User: How can a minibinder hold on to a site made of helices, where small and oily side chains lie among charged ones? The target is phage shock protein A from Enterobacteriaceae.

Target sequence: MRMLEQHIRDAKAELDKAGKSRVDLLARVKLSHDKLKDLRERKASLEARALEALSKNVNPSLINEVAEEIARLENLITAEEQVLSNLEVSRDGVEKAVTATAQRIAQFEQQMEVVKATEAMQRAQQAVTTSTVGASSSVSTAAENP

Starting binder: SDEPLPGESPSEYLPRRLKVAIAEQRLLIELLTSGPQTPEVLEVVAELFEIFDSPPDGTPEERAARVQAAVARLQ

Computed backbone of the complex, before any changes:
């Protein structure tokens, strides 16, 4: 029984490590989300400036440079959207794994309690049977020797 | 494996099953949290979930080979 309890303690320690990995992954999701927010704000700022410059008929060469930077930001945004999507799938996978393991540990704790109770009842029944057999034997021997 | 081996007591079977479940979780989380979250990694993880969620068939060695083959696709 002590070995079985140690196995459960080890499993709970592994579950705790998995929980820390989950927290790390949530932090990575947050960082990716914040990066996207920054990129989108930078793009929106450049778009506003480009629109203003167009309304004033500013030098076409300068407008082209701003347009190229907007296109570069669009590419970075698209790439980071994919990174975030993959991180979110990963987050959901870790949550599934952690939840399944917690449920499995709880099931094993229940199964261990049933085994302990069954073994305790078997030991008690065997002790009673041994005492009853011994008592019956003594009574039978005494009856034969009146 | 999720089934007792011939002659295996609950005291032997339960720790073995728990160790297997923990090893499977550890592998999944390691893949999901270590290194880049590429489509290739996510495909392997999806296959591992399918292997681990399916009722075990064959021997533990055969299941381990399926897991190793899936992970080998990542190098």
């Amino acid at each position: 029984m002590r070995m079985l309890e140690q196995h459960i303690r080890d499993a709970k320690a592994e579950l705790d490590k998995a929980g820390k990995s989950r927290v790390d992954l949530l932090a990575r999701v947050k960082l990716s989300h914040d990066k996207l927010k920054d990129l989108r704000e930078r793009k929106a700022s450049l778009e506003a400036r480009a629109l203003e410059a167009l309304s004033k008929n500013v030098n076409p060469s300068l407008i082209n440079e701003v347009a190229e930077e907007i296109a570069r930001l669009e590419n970075l945004i698209t790439a980071e959207e994919q990174v975030l999507s993959n991180l979110e799938v990963s987050r959901d996978g870790v949550e599934k794994a952690v939840t399944a393991t917690a449920q499995r540990i709880a099931q094993f704790e229940q199964q261990m309690e049933v085994v302990k109770a069954t073994e305790a009842m078997q030991r008690a029944q065997q002790a009673v049977t041994t005492s009853t057999v011994g008592a019956s034997s003594s009574v039978s021997t005494a009856a034969e020797n009146p | 494996s999720d089934e007792p081996l011939p002659g295996e007591s609950p005291s032997e079977y339960l720790p073995r099953r728990l160790k297997v479940a923990i090893a499977e979780q550890r592998l999944l989380i390691e893949l999901l949290t270590s290194g880049p979250q590429t489509p290739e990694v996510l495909e392997v993880v999806a296959e591992l979930f399918e292997i681990f969620d399916s009722p075990p068939d064959g021997t533990p060695e055969e299941r381990a080979a399926r897991v190793q083959a899936a992970v080998a696709r990542l190098q």

Reply: It has to cover nonpolar surface while leaving charged groups with water or a partner. The starting model does this mainly with binder helix 1, helped by the following loop and helix 2. All structures here are predictions, and the effect of each change is inferred from computation rather than measured. Each design is compared with the template, the best binder up to that point.

User: What does L32→T do, late in binder helix 1?

Reply: The modelled interface deteriorates sharply. Leucine rests against target S90, G93 and V94, with a backbone hydrogen bond to S90, while the threonine design has no reliable placement. A shorter side chain that branches near the backbone may reach less well and suit the helix poorly.

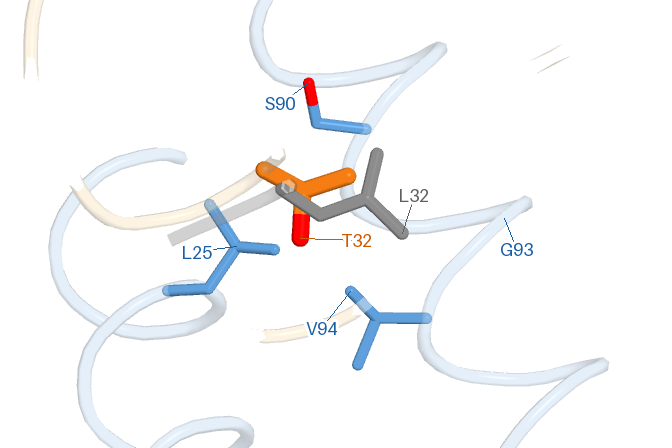
L32→T near target S90, G93 and V94, with the old side chain gray, the new one orange and target residues blue. Throughout, dashed lines are the polar contacts of just the one model drawn; the text follows the consensus of the predictions, so the two can differ.

User: And I29→D, a turn earlier?

Reply: It scores far below the template, with no dependable binding geometry. Isoleucine covers target A18, V94 and A97, which offer a carboxylate nothing to pair with, so burying aspartate is probably costly.

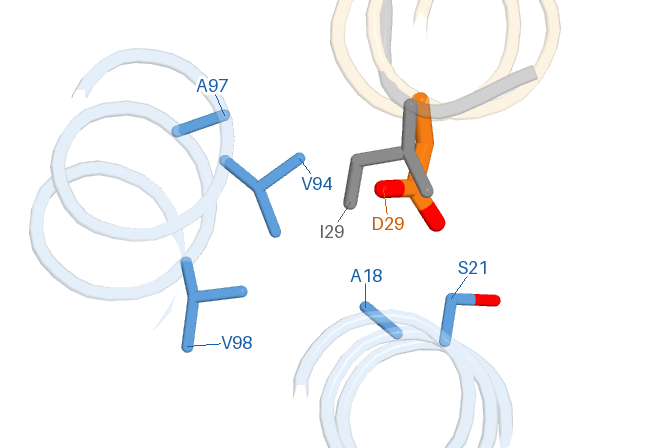
I29→D overlaid on the template's pose, near target A18, V94 and A97.

User: What about L32→H?

Reply: Predicted affinity falls steeply, and the binder's position becomes uncertain. Histidine's rigid ring may fit badly where leucine lies against target G93 and V94.

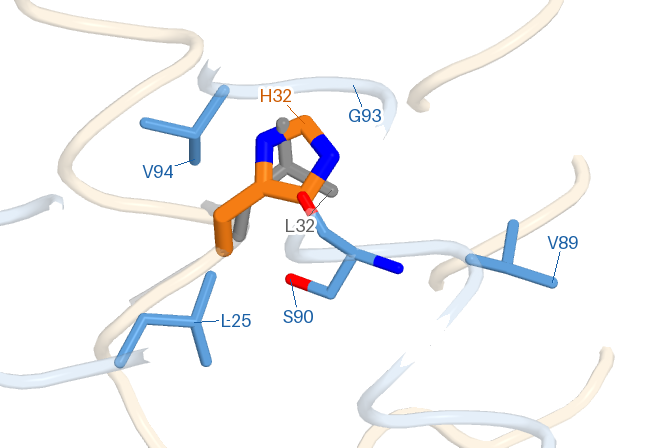
L32→H overlaid on the template's pose, near target S90, G93 and V94.

User: How does S34→W fare, in the loop after helix 1?

Reply: It scores about level with the template. Neither side chain touches the target consistently, so the added bulk seems to go unused, although binder L14 picks up target F108. The template keeps serine.

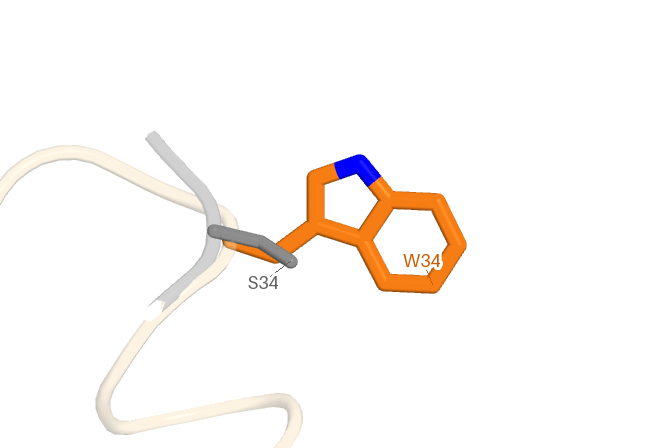
S34→W, with no target residue near enough to be drawn.

User: What happens with I29→L/T33→Q, both in helix 1?

Reply: The modelled interface gets much worse, and no trustworthy arrangement emerges. The pair reshapes the side chain covering target A18, V94 and A97 and lengthens the one touching target S21. Either could be responsible.

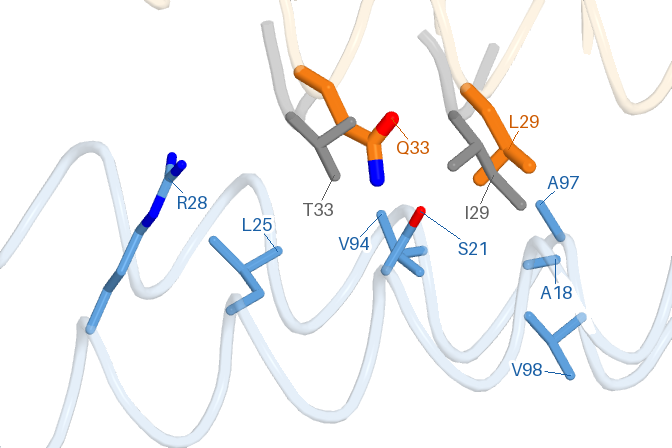
I29→L/T33→Q near target A18, S21, V94 and A97.

User: And K19→R/L32→G, on the same helix?

Reply: This design lands far below the template and cannot be placed with confidence. Arginine keeps the charge of the lysine beside target H7, whereas glycine removes leucine's packing and tends to loosen helices. Glycine is the likelier cause, but its effect isn't isolated.

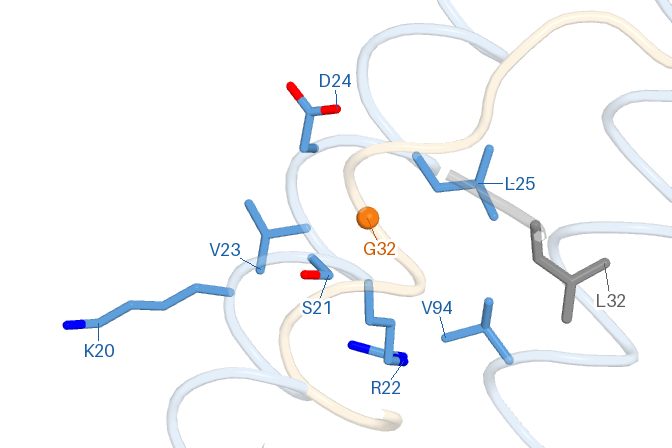
L32→G overlaid on the template's pose, near target S21, L25 and V94.

User: What does I29→E give?

Reply: A large fall in predicted affinity, again without a reliable pose. Glutamate is longer than aspartate and better suited to helices, which suggests that their shared problem is charge against target A18, V94 and A97.

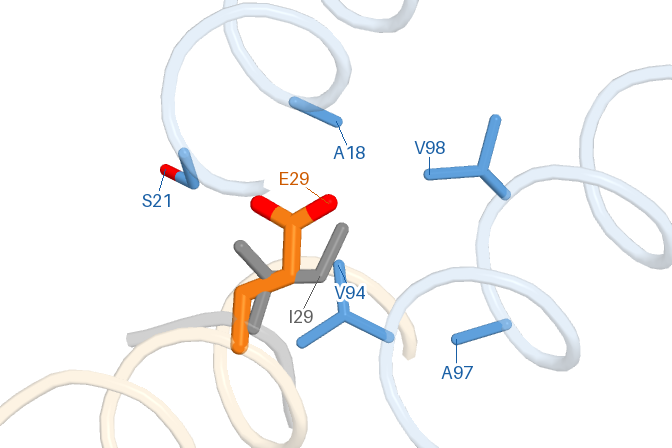
I29→E near target A18, V94 and A97.

User: In binder helix 2, what about F49→L?

Reply: The modelled interface deteriorates. Phenylalanine lies against target G93 and K96, but leucine makes no lasting contact, and binder P10 also loses target V115. The ring's reach probably matters opposite a glycine, which has no side chain to meet it.

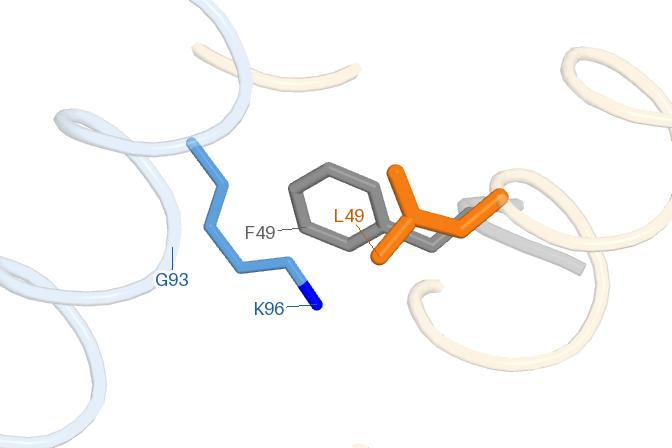
F49→L near target G93 and K96.

User: How does P15→L do, early in helix 1?

Reply: Predicted affinity holds steady. Proline touches target L4 and H7, and leucine keeps only H7. Elsewhere, binder S11 gains a hydrogen bond to target E119 and binder A21 meets target F108, while hydrogen bonds to target S90 disappear. These shifts may cancel out, and proline stays.

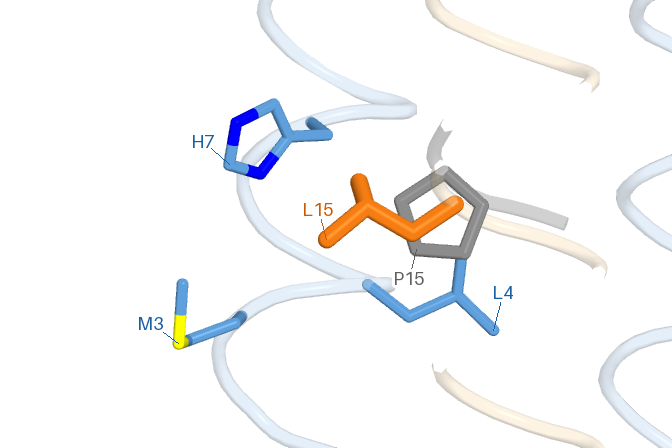
P15→L near target M3, L4 and H7.

User: What about I22→M/R26→Q, in the middle of that helix?

Reply: The modelled interface improves, and this becomes the template. Methionine keeps isoleucine's contacts with target A11 and E14 and extends to T101 and I105 on the neighboring helix. Glutamine has no consistent partner, giving up arginine's salt bridge to target E14 but also its like-charge encounter with target K17. Better packing, less repulsion or both could explain the gain.

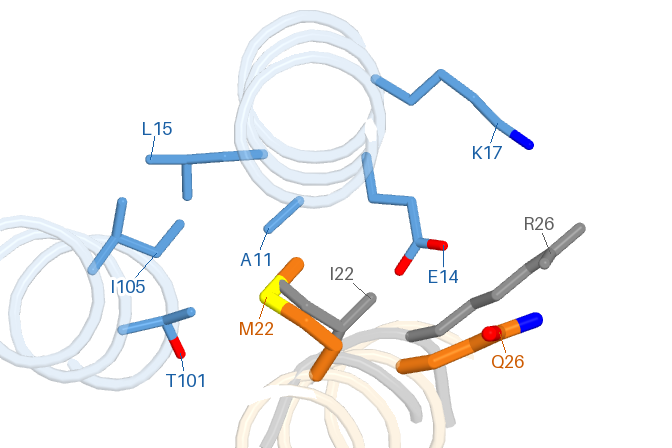
I22→M/R26→Q near target A11, E14, K17, T101 and I105.

User: And L42→R, in helix 2?

Reply: Predicted affinity rises, so arginine is carried forward. Both residues touch target V89, which arginine can do with its hydrocarbon stem. Binder S11, L14 and Q37 gain contacts with target E119, V115 and V89 respectively, while binder F49 loses target G93 and the salt bridge from binder D53 to target K96 goes. This exchange doesn't clearly explain the gain.

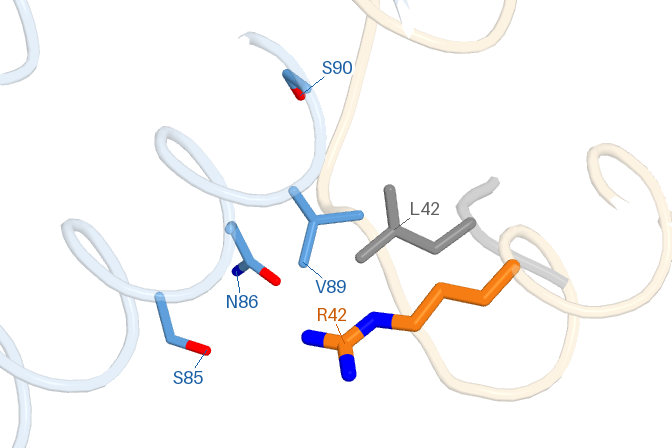
L42→R near target N86, V89 and S90.

User: What does L32→N do on this template?

Reply: It scores far lower, and the binder finds no convincing position. Asparagine is close to leucine in shape, but its polar group sits near the backbone and it favors helices less, which may disturb the fit at target S90, G93 and V94.

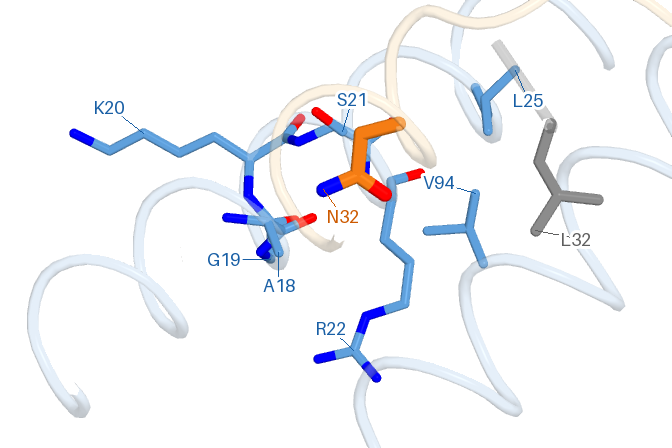
L32→N overlaid on the template's pose, near target S21, L25 and V94.

User: How about P10→E/Q25→F, both in helix 1?

Reply: Predicted affinity drops heavily, leaving the binding geometry unresolved. Glutamate replaces a proline that touches target V115, and phenylalanine removes glutamine's hydrogen bond to target T101. This design alone cannot separate their effects.

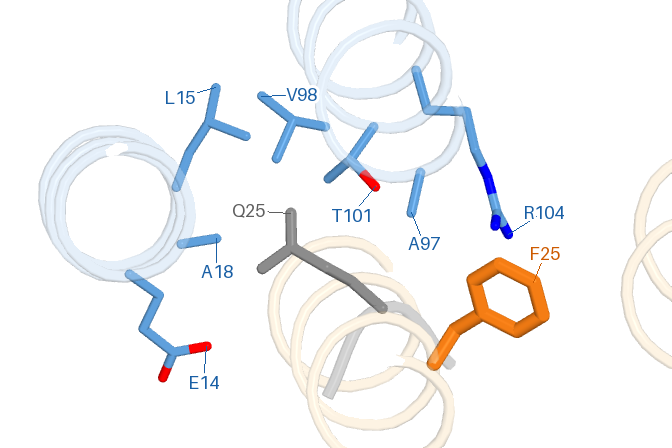
Q25→F overlaid on the template's pose, near target L15, A18, V98 and T101.

User: And L28→V, further along that helix?

Reply: It scores below the template. Leucine sits against target A97, which the shorter valine only grazes, and binder Q37 loses its backbone hydrogen bond to target N86. Reach seems to count here too.

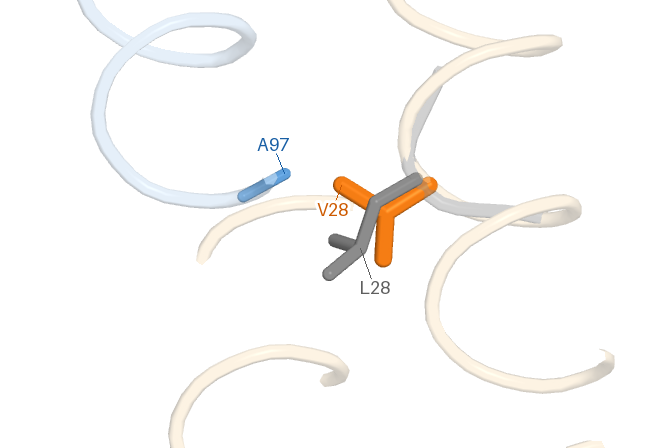
L28→V beside target A97.

User: What comes of L18→I, also in helix 1?

Reply: The modelled interface is about as good as before. Leucine contacts target H7, I8, A11 and F108, while isoleucine keeps H7 and F108. Binder L14 shifts from target V115 to L4 and binder A21 gains target F108, perhaps offsetting this and the lost contacts with target I105 and E119. The template retains leucine.

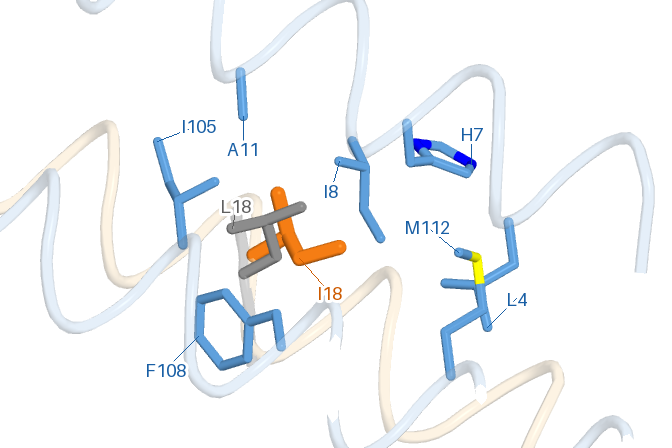
L18→I near target H7, I8, A11 and F108.

User: What about Q25→F by itself?

Reply: It scores above the template and replaces it. Glutamine contacts only target T101, whereas the ring settles among target L15, A18, A97, V98 and T101. Filling this largely nonpolar hollow probably outweighs the lost hydrogen bond.

Binder Q26 now hydrogen-bonds to target E14, and binder F52 meets target A100 and T101. In exchange, binder L14 leaves target V115, binder L28 leaves target A97, and binder E24 loses its salt bridge to target R104. The result also points to P10→E, alone or in combination, as the trouble in the earlier pair.

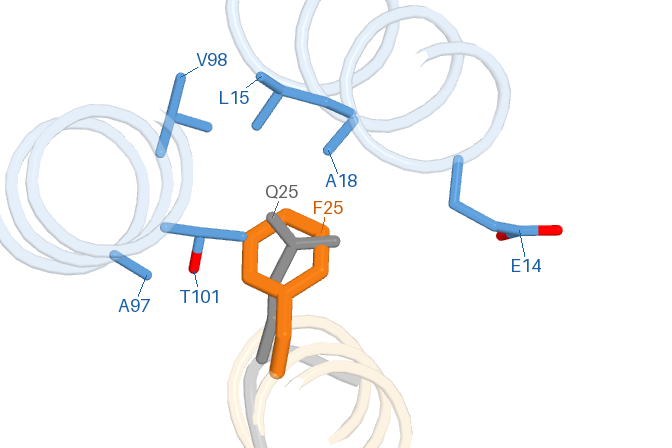
Q25→F near target L15, A18, A97, V98 and T101.

User: And L32→Q?

Reply: Predicted affinity is essentially unchanged, and leucine stays. Glutamine loses target V94 but keeps the contact with G93 and the backbone hydrogen bond to S90, adding a hydrogen bond to the G93 backbone. A polar group is therefore tolerated, at least on this template. Flexibility, reach and a preference for helices may distinguish leucine and glutamine from the other residues tried here.

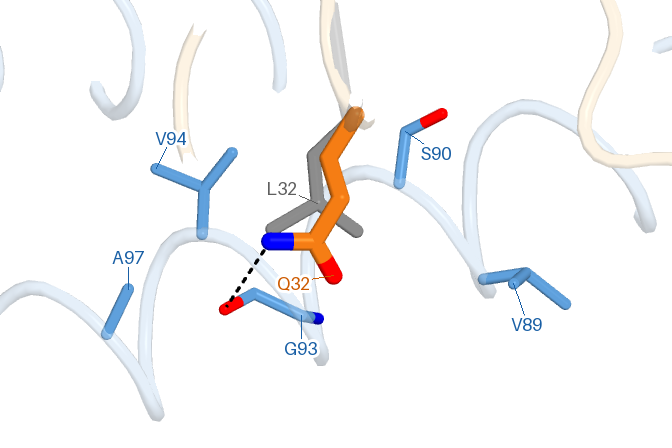
L32→Q near target S90, G93 and V94.

User: Which design is best overall, and what does this target want?

Reply: The best carries I22→M/Q25→F/R26→Q/L42→R. It scores far above the starting binder, with a confidently modelled interface.

Its sequence is: SDEPLPGESPSEYLPRRLKVAMAEFQLLIELLTSGPQTPEVREVVAELFEIFDSPPDGTPEERAARVQAAVARLQ

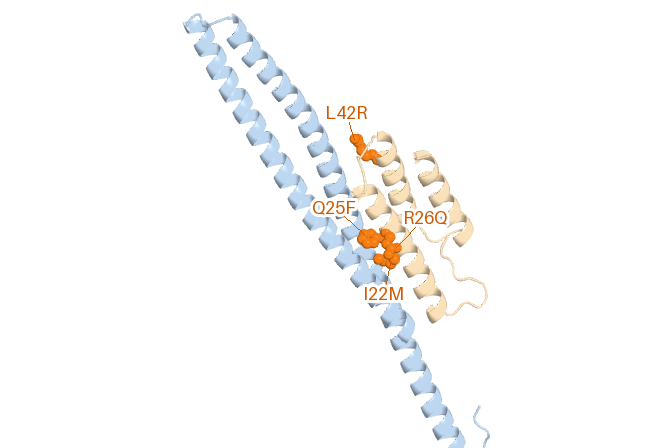
The whole final complex, with the target pale blue, the binder pale orange and the changed side chains as orange spheres.

The predictions favor a largely nonpolar stripe along binder helix 1. Binder L14 and L18 cover the region around target F108, with isoleucine tolerated at 18. Binder M22 spans target A11 and I105, and comes paired with a neutral Q26 beside target E14. Position 25 prefers an aromatic ring to glutamine in the hollow by target L15 and V98, and position 29 suits isoleucine against target A18 and V94. Position 32 takes leucine or glutamine opposite target G93. Beyond that helix, binder Q37 holds target N86, R42 lies on target V89, and the rings of F49 and F52 cover the stretch from target K96 to R104.

The predictions argue against acids at binder position 29, against threonine, histidine, asparagine and probably glycine at 32, and against shortening L28 or F49. Glutamate at 10 and the I29→L/T33→Q pair are also best avoided, while extra bulk at 34 brings no predicted gain.